Mutations in a minibinder designed against glutamate racemase

The target was glutamate racemase from Thermosediminibacteraceae, possibly a single domain of the enzyme.

Target sequence: MAHFSKTFGVIAGTPVDTKMGVEFLRKKGFDAVGIPTASSPEEQNMLQYQKADTLTQKVIDIIEEFHKKNIKSIMIYCNSLSAAIDFNLVENKYPSSNILTPLQSYRNLASKYSRLIVWAANAQSLKVIEQILYESNPSIRVIGVTLLPVVNAIENLMPPEDIFEKFDLANFLPRSFGAEGLVLGCTHFPYLKKILEEKLDVAVVDPMEEVLRDFVLHLNAF

Starting binder sequence: MLTEEERLERLARYVLMDGAEDEKAVKVGAELLRETRDVRLVRIYVDDDRVVAVTEDGRKYSKKI

Predicted starting complex, target first:
């Protein structure tokens, strides 16, 4: 029986979202250390237009650094990064590692919900999220929203209340749609989860919480 | 007498212009118009594999074709 490390290696796109991933895991009772792939959201966007091989190799190099420290549980704490890499290649290369991504939640979310609003950082990640949702549930209704300026404000650590007001976030939820959930399809967006839950009357869904919950349940079943 | 769905499809054909040649785009456009009717839209168009609706203050909603 394999014993899982309590320490996670966090890979994210920027130092800010990497720190958010580390703090997310620590609040859930795990030790965590992080290594970002880029120094800013602008660099992260530029990297995602490069060939998938280049970005995938960056992630592999970071996983190798974690393995040198005997860290075998890995969280790619970024929807955009997870969407841009060749994840099958990474997973096949490291069969003894647990590698979690937020993309792993969307099949289950598609079975739980009929009407979702998805907030994503950019069009590339939104497209991947939509593809998983529709492949898993062809009848699902999805309205997508891309909010890169909000990601930039979070990167600058603007207070959540100020972001909510500046971008008028309540008005990215058309009421006629009758959404059952608002999906935070960027790992920056949980920074806003509390203010969104206080101000909006829709379920606010963090995909990475779904993934981690399923992982913990899997551990307990062994 | 036209149903709401029929009215919205006619509206979608009109506002999507060149995109209205794709019947899937017209149906998705009509659906998006219904789902956002509480919002004032200034533009709706086809972009690659989605219909995009733009609000009066510049916000964008999209739905995959």

Every structure and every verdict on binding given here came from computation rather than from experiment.

The first mutant of the binder, Arg59 to Glu with Ser62 to Thr, was evaluated against the starting design, and the predicted effect on binding was strongly unfavorable. Arg59, on the third strand, had formed a salt bridge with target Asp168 and rested against Asn171 and Phe172. Ser62 had made a backbone hydrogen bond with target Gly144. The mutant could not be placed reliably on the target. A glutamate facing Asp168 may have turned attraction into repulsion, although the mutations were not tested apart. The starting design remained the running best.

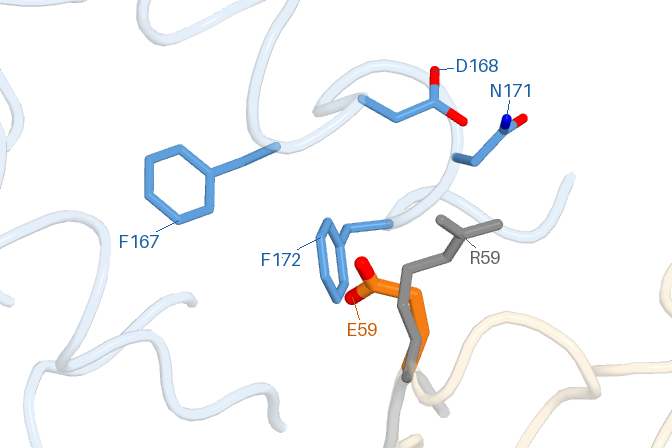
Arg59 to Glu near target Asp168, Asn171 and Phe172, laid onto the earlier pose, with the old side chain gray, the new one orange and target residues blue. Only one of the repeated predictions is pictured each time, with dashes for its possible hydrogen bonds; only those that persist from model to model count as bonds in the text.

The predicted effect of Arg50 to Leu with Tyr61 to Val, judged against the running best, was a large reduction in binding. Arg50, on the second strand, had paired with target Glu130. Tyr61 had covered target Ile143, Val145, Phe172 and Pro174 and hydrogen-bonded to the backbone of Asn171. No dependable complex emerged, plausibly because leucine cannot form the salt bridge and valine is too small to span that hydrophobic patch.

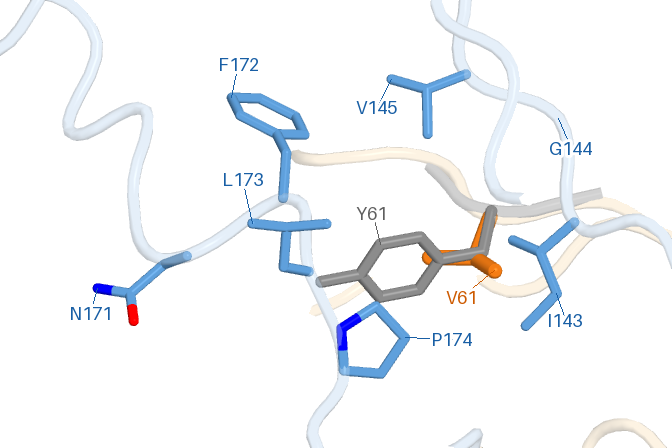
Tyr61 to Val, laid onto the earlier pose, near target Ile143, Val145, Phe172 and Pro174.

With Glu31 to Lys and Glu35 to Ala, the complex was expected to form far less readily. Both glutamates, on the second helix, had formed salt bridges with target Arg141, and Glu35 had also lain against target Phe177 and bonded to its backbone. The mutant's pose was uncertain. Removing both acids while adding a positive charge probably suited this basic part of the target poorly.

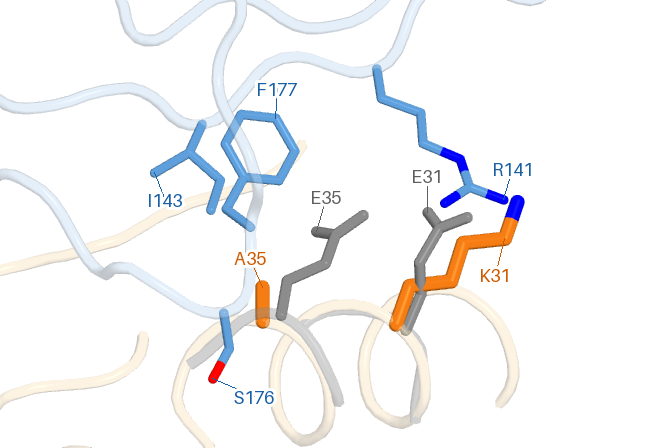
Glu31 to Lys and Glu35 to Ala, laid onto the earlier pose, near target Arg141 and Phe177.

The mutant combining Glu21 to Tyr, Gly29 to Lys and Leu41 to Gln was predicted to be a far worse binder. None of these residues had consistently touched the target, so lost contacts did not explain why it found no reliable pose. A lysine replacing a small helix residue, or a polar glutamine replacing a loop leucine, might have disturbed the binder's own fold.

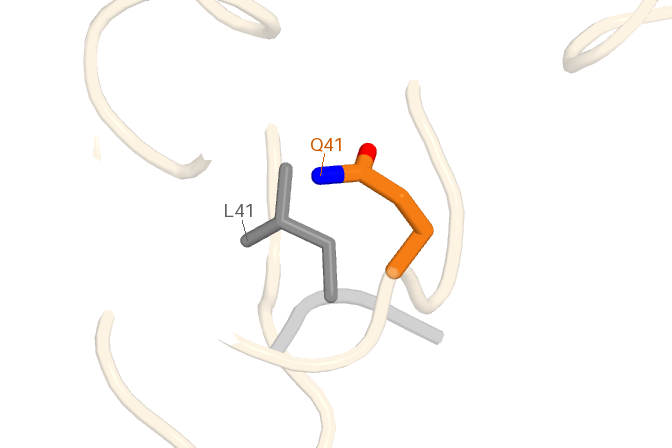
Leu41 to Gln, laid onto the earlier pose, with no target residue close enough to draw.

Asp48 to Tyr with Lys63 to Asp was evaluated next, and the computed effect on binding was strongly unfavorable. Asp48, in a loop, had paired with target Lys127, while Lys63, on the third strand, had hydrogen-bonded to the backbone of target Val142. The binder's placement became unclear. Tyrosine removed a charge partner, and aspartate, which generally favors strands poorly, may have been too short and polar for position 63.

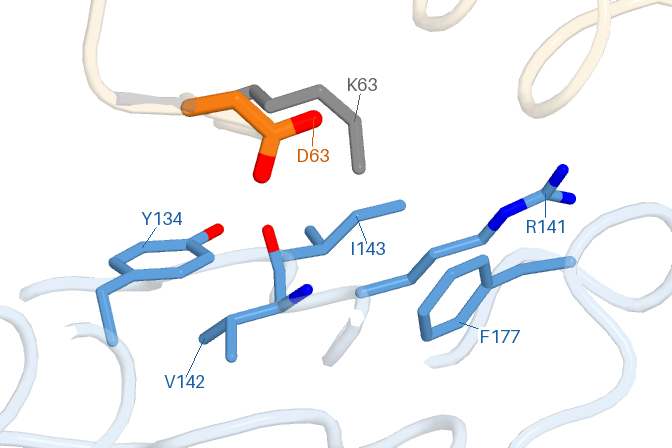
Lys63 to Asp, laid onto the earlier pose, near target Arg141, Val142 and Ile143.

For Glu35 to Ala with Ser62 to Ala, the predicted effect was a large reduction in binding, with no trustworthy pose. Alanine could in principle have kept the backbone bonds to target Phe177 and Gly144. The loss therefore more likely involved the side chains: the acid that had reached target Arg141, the serine hydroxyl, or both.

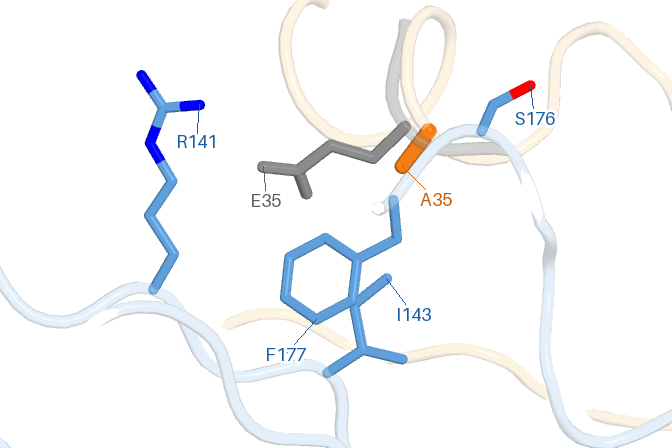
Glu35 to Ala, laid onto the earlier pose, near target Arg141, Ser176 and Phe177.

After Glu35 to Asp and Arg59 to Gln, the complex was expected to form far less readily, and its geometry was unresolved. Aspartate kept the charge that had faced target Arg141, on a shorter side chain. Glutamine gave up both the charge that had paired with target Asp168 and some of the length lying along Phe172. It was the more drastic substitution, but its share of the loss was not isolated.

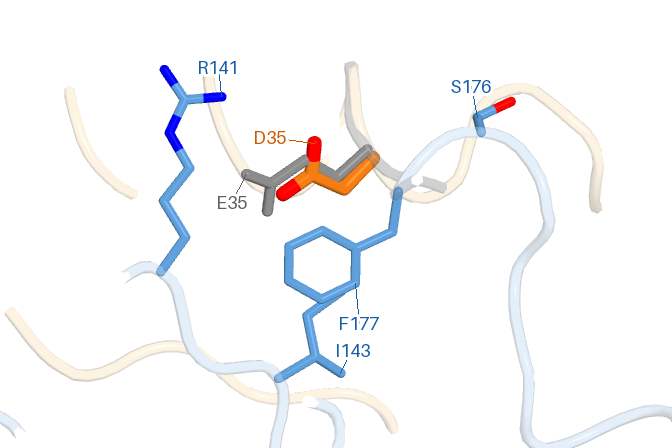
Glu35 to Asp, laid onto the earlier pose, near target Arg141, Ile143 and Phe177.

Val39 to Ala, Val51 to Ile and Ser62 to Thr together gave a binder predicted to be far worse. Val39, in the loop after the second helix, had leaned on target Pro174, Val51 had made no lasting target contact, and Ser62 had paired with Gly144. No convincing pose was found. Shrinking Val39 may have loosened the packing, but the contacts offered little explanation for so large a loss from such modest changes.

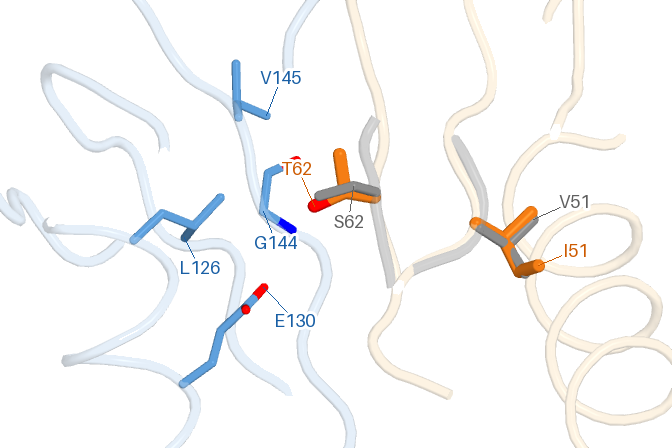
Ser62 to Thr and Val51 to Ile, laid onto the earlier pose, with target Leu126, Glu130, Gly144 and Val145.

The evaluation of Asp38 to Ile with Arg59 to Phe gave an unfavorable prediction for binding. Asp38 had nestled against the target loop from Pro174 to Ser176, hydrogen-bonding to Arg175 and Ser176. Neither new side chain could form hydrogen bonds, and phenylalanine could not pair with target Asp168. The mutant lacked a reliable pose, suggesting that added hydrophobic bulk did not replace these polar contacts.

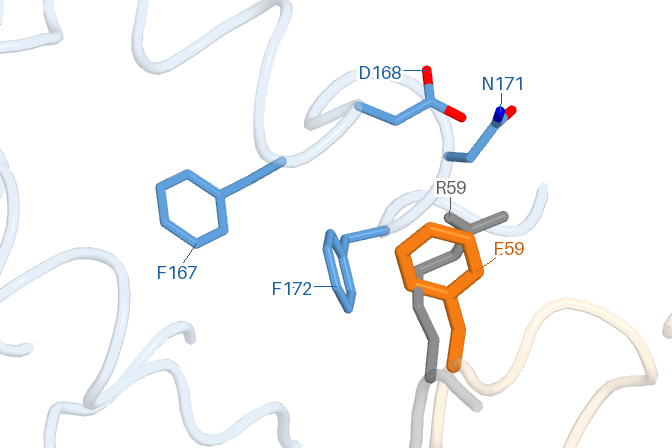
Arg59 to Phe, laid onto the earlier pose, near target Phe167, Asp168 and Phe172.

The predicted effect of Tyr61 to Phe with Lys64 to Arg, judged against the running best, was an improvement in binding. Phe61 still covered target Ile143, Val145, Phe172 and Pro174, but lacked the hydroxyl that had bonded to Asn171. Arg64 lay against target Glu130 and Tyr134, as the lysine had. Elsewhere, binder Glu31 lost its salt bridge with Arg141. A fully nonpolar ring may have suited the patch better, although the contacts did not explain the gain or assign it to either mutation. Both were carried forward in the new running best.

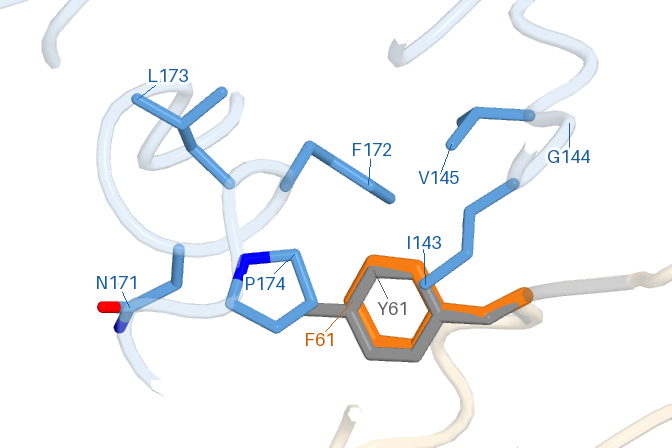
Tyr61 to Phe among target Ile143, Val145, Asn171, Phe172 and Pro174.

With Glu35 to Asn and Asp48 to Thr, the complex was expected to form far less readily. In the running best, Glu35 had packed against target Phe177 and bonded to its backbone, and Asp48 had paired with target Lys127. The mutant could not be positioned with any certainty, perhaps because it had lost two negative charges near basic target residues.

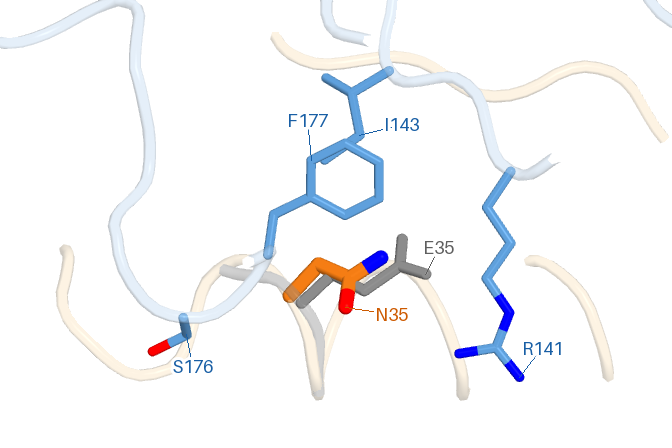
Glu35 to Asn, laid onto the earlier pose, near target Arg141, Ser176 and Phe177.

The mutant carrying Lys60 to Phe and Ser62 to Asn was predicted to be a far worse binder. Lys60 had only grazed target Gly144 and Val145, while Ser62 had made the backbone bond to Gly144. The new pose was unreliable. A bulky ring and an asparagine, which is often unfavorable in strands, may have disrupted the pairing of the binder and target strands.

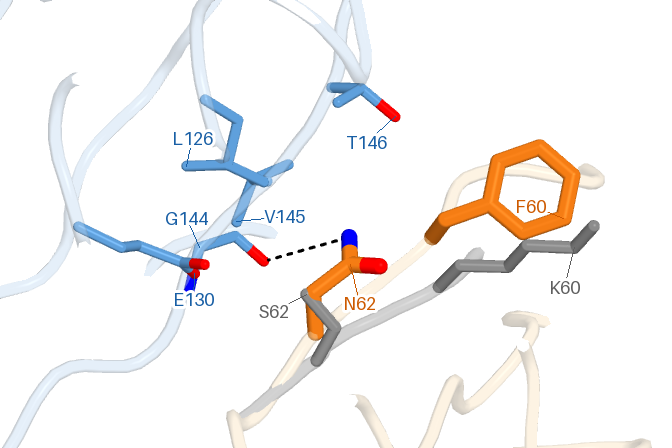
Ser62 to Asn and Lys60 to Phe near target Glu130, Gly144, Val145 and Thr146.

Glu35 to Asp with Arg59 to Gly was evaluated as strongly unfavorable for predicted binding. Asp35 preserved the contacts with target Phe177. Arg59 had paired with target Asp168, bonded to the backbones of Phe167 and Asp168, and packed against Asn171 and Phe172, whereas glycine merely brushed Phe172. Binder Asp38 and Arg64 also lost packing against target Ser176 and Glu130, respectively. The missing arginine was the likeliest cause.

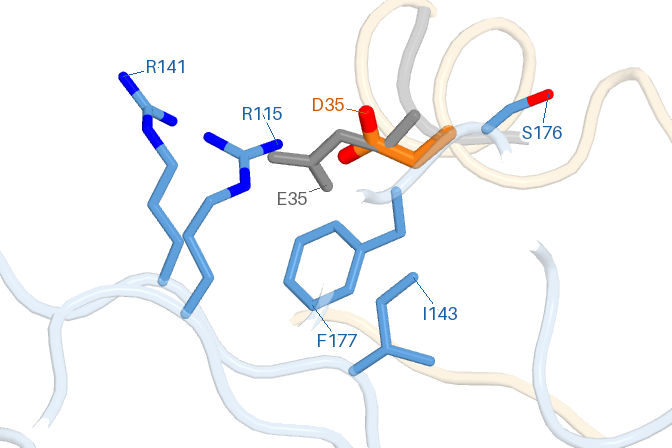
Glu35 to Asp near target Arg115, Arg141 and Phe177.

The computed effect of Arg34 to Lys, Glu35 to Asp and Lys60 to Glu was a reduction in binding. Arg34, on the second helix, had sat near the like charge of target Arg141, whereas Lys34 only skimmed Ser176. Asp35 kept the Phe177 contacts and gained a salt bridge with Arg141, and Glu60 remained at the fringe of the interface. Binder Lys63 gained packing against target Ile143, while Arg59 lost its packing against Asp168. These largely benign changes did not account for the decline.

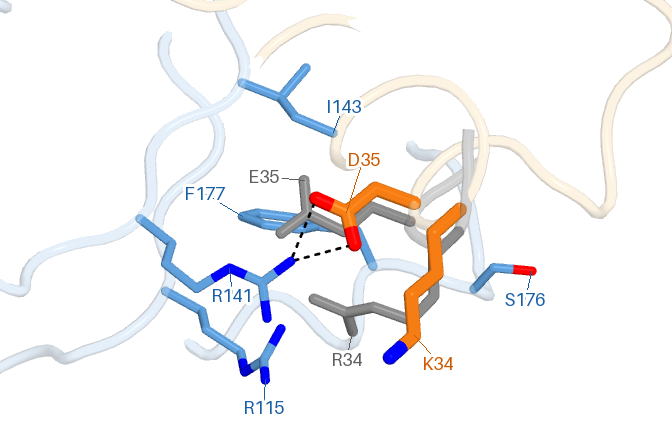
Glu35 to Asp and Arg34 to Lys near target Arg141, Ser176 and Phe177.

After Leu33 to Phe, Arg34 to Lys and Lys60 to Glu, the complex was expected to form far less readily. Neither residue at position 33 touched the target steadily. Lys34 again made only light contact with target Ser176, and Glu60 with Gly144, Val145 and Phe172. Binder Arg64 lost its packing against target Glu130. Phe33 might have strained the binder's fold, but this mutant also differed from the previous one in lacking Asp35, so the steeper decline could not be assigned.

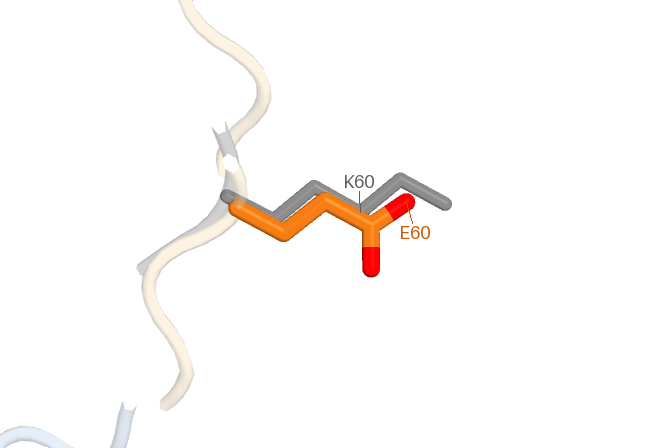
Lys60 to Glu, with no target residue close enough to draw.

Glu35 to Asp, Ser62 to Thr and Lys63 to Ile together gave a binder predicted to be better. Asp35 now packed against target Ile143 and Pro174 as well as Phe177, and hydrogen-bonded to Ser176 and the Phe177 backbone. Thr62 kept the bond to target Gly144 and added one to Glu130. Ile63 packed against target Arg141 and Ile143, where lysine had only grazed Arg141 and Val142.

The surrounding interface shifted too. Binder Glu31 paired with target Arg115, Arg37 bonded to Ser176 and Val39 met Asn171, while Leu32 and Thr36 lost their packing and Arg34 no longer sat close to Arg141. Threonine and isoleucine both favor strands and may have steadied the binder's edge. However, Asp35 and Thr62 had each appeared in poorer mutants and Ile63 was not tested alone, so the gain could be credited only to the combination, which became the running best.

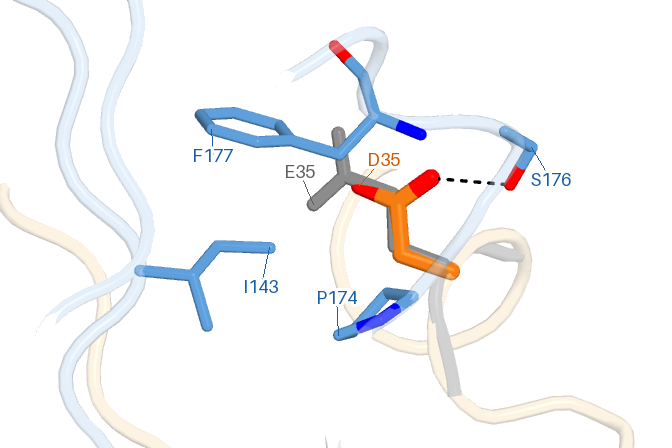
Glu35 to Asp near target Ile143, Pro174, Ser176 and Phe177, with the old binder laid onto the new pose.

Arg7 to Leu with Thr55 to Leu was evaluated, and the predicted effect on binding was strongly unfavorable. Arg7, on the first helix, had made no regular target contact, while Thr55, on the second strand, had packed against target Phe172. No reliable pose remained. The larger leucine may have crowded Phe172, although an effect of Leu7 on the fold could not be excluded.

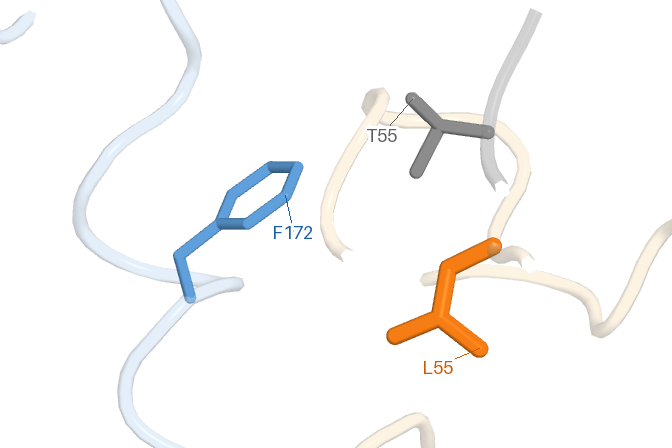
Thr55 to Leu, laid onto the earlier pose, beside target Phe172.

The best design overall carried Glu35 to Asp, Tyr61 to Phe, Ser62 to Thr, Lys63 to Ile and Lys64 to Arg. Its interface was modelled with confidence, and it was predicted to bind far better than the starting design.

Final binder sequence: MLTEEERLERLARYVLMDGAEDEKAVKVGAELLRDTRDVRLVRIYVDDDRVVAVTEDGRKFTIRI

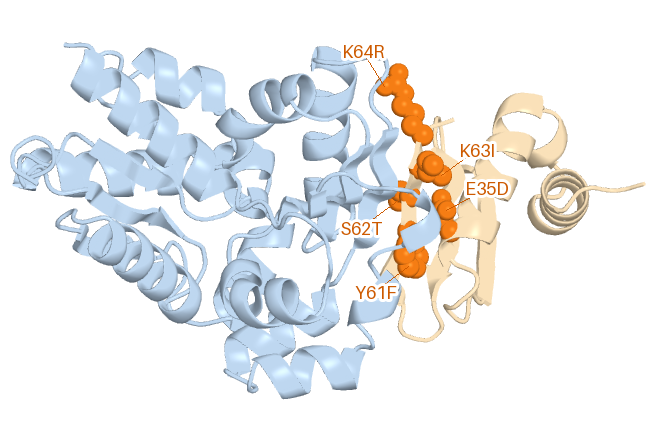
The final complex, with the target pale blue, the binder pale orange and the side chains that differ from the start as orange spheres.

The predictions favored a binder whose third strand paired with the target's strand, through backbone bonds from Lys60 to target Thr146 and from Thr62 to Gly144. Along it, they favored an aromatic ring at 61 over target Val145, Phe172 and Pro174, a small hydroxyl side chain at 62 near Glu130, a branched hydrophobic one at 63 against Arg141 and Ile143, and a long basic one at 64 against Tyr134. Arg59 finally lay along target Thr146, Leu147, Pro149, Phe167 and Phe172, and every mutant that replaced it fared worse. Around this strand, the favored design placed acids at 31 and 35 toward target Arg115 and the Ser176 to Phe177 segment, arginines at 37 and 50 toward Ser176 and Glu130, and compact side chains at 39 and 55 against Phe172.

The predictions disfavored mutants that removed the acid at 35, shrank the ring at 61, put asparagine or aspartate at 62 or 63, or enlarged 55, and mutations away from the interface were not reliably harmless. Because every mutant combined several changes, these preferences remained inferences about individual positions.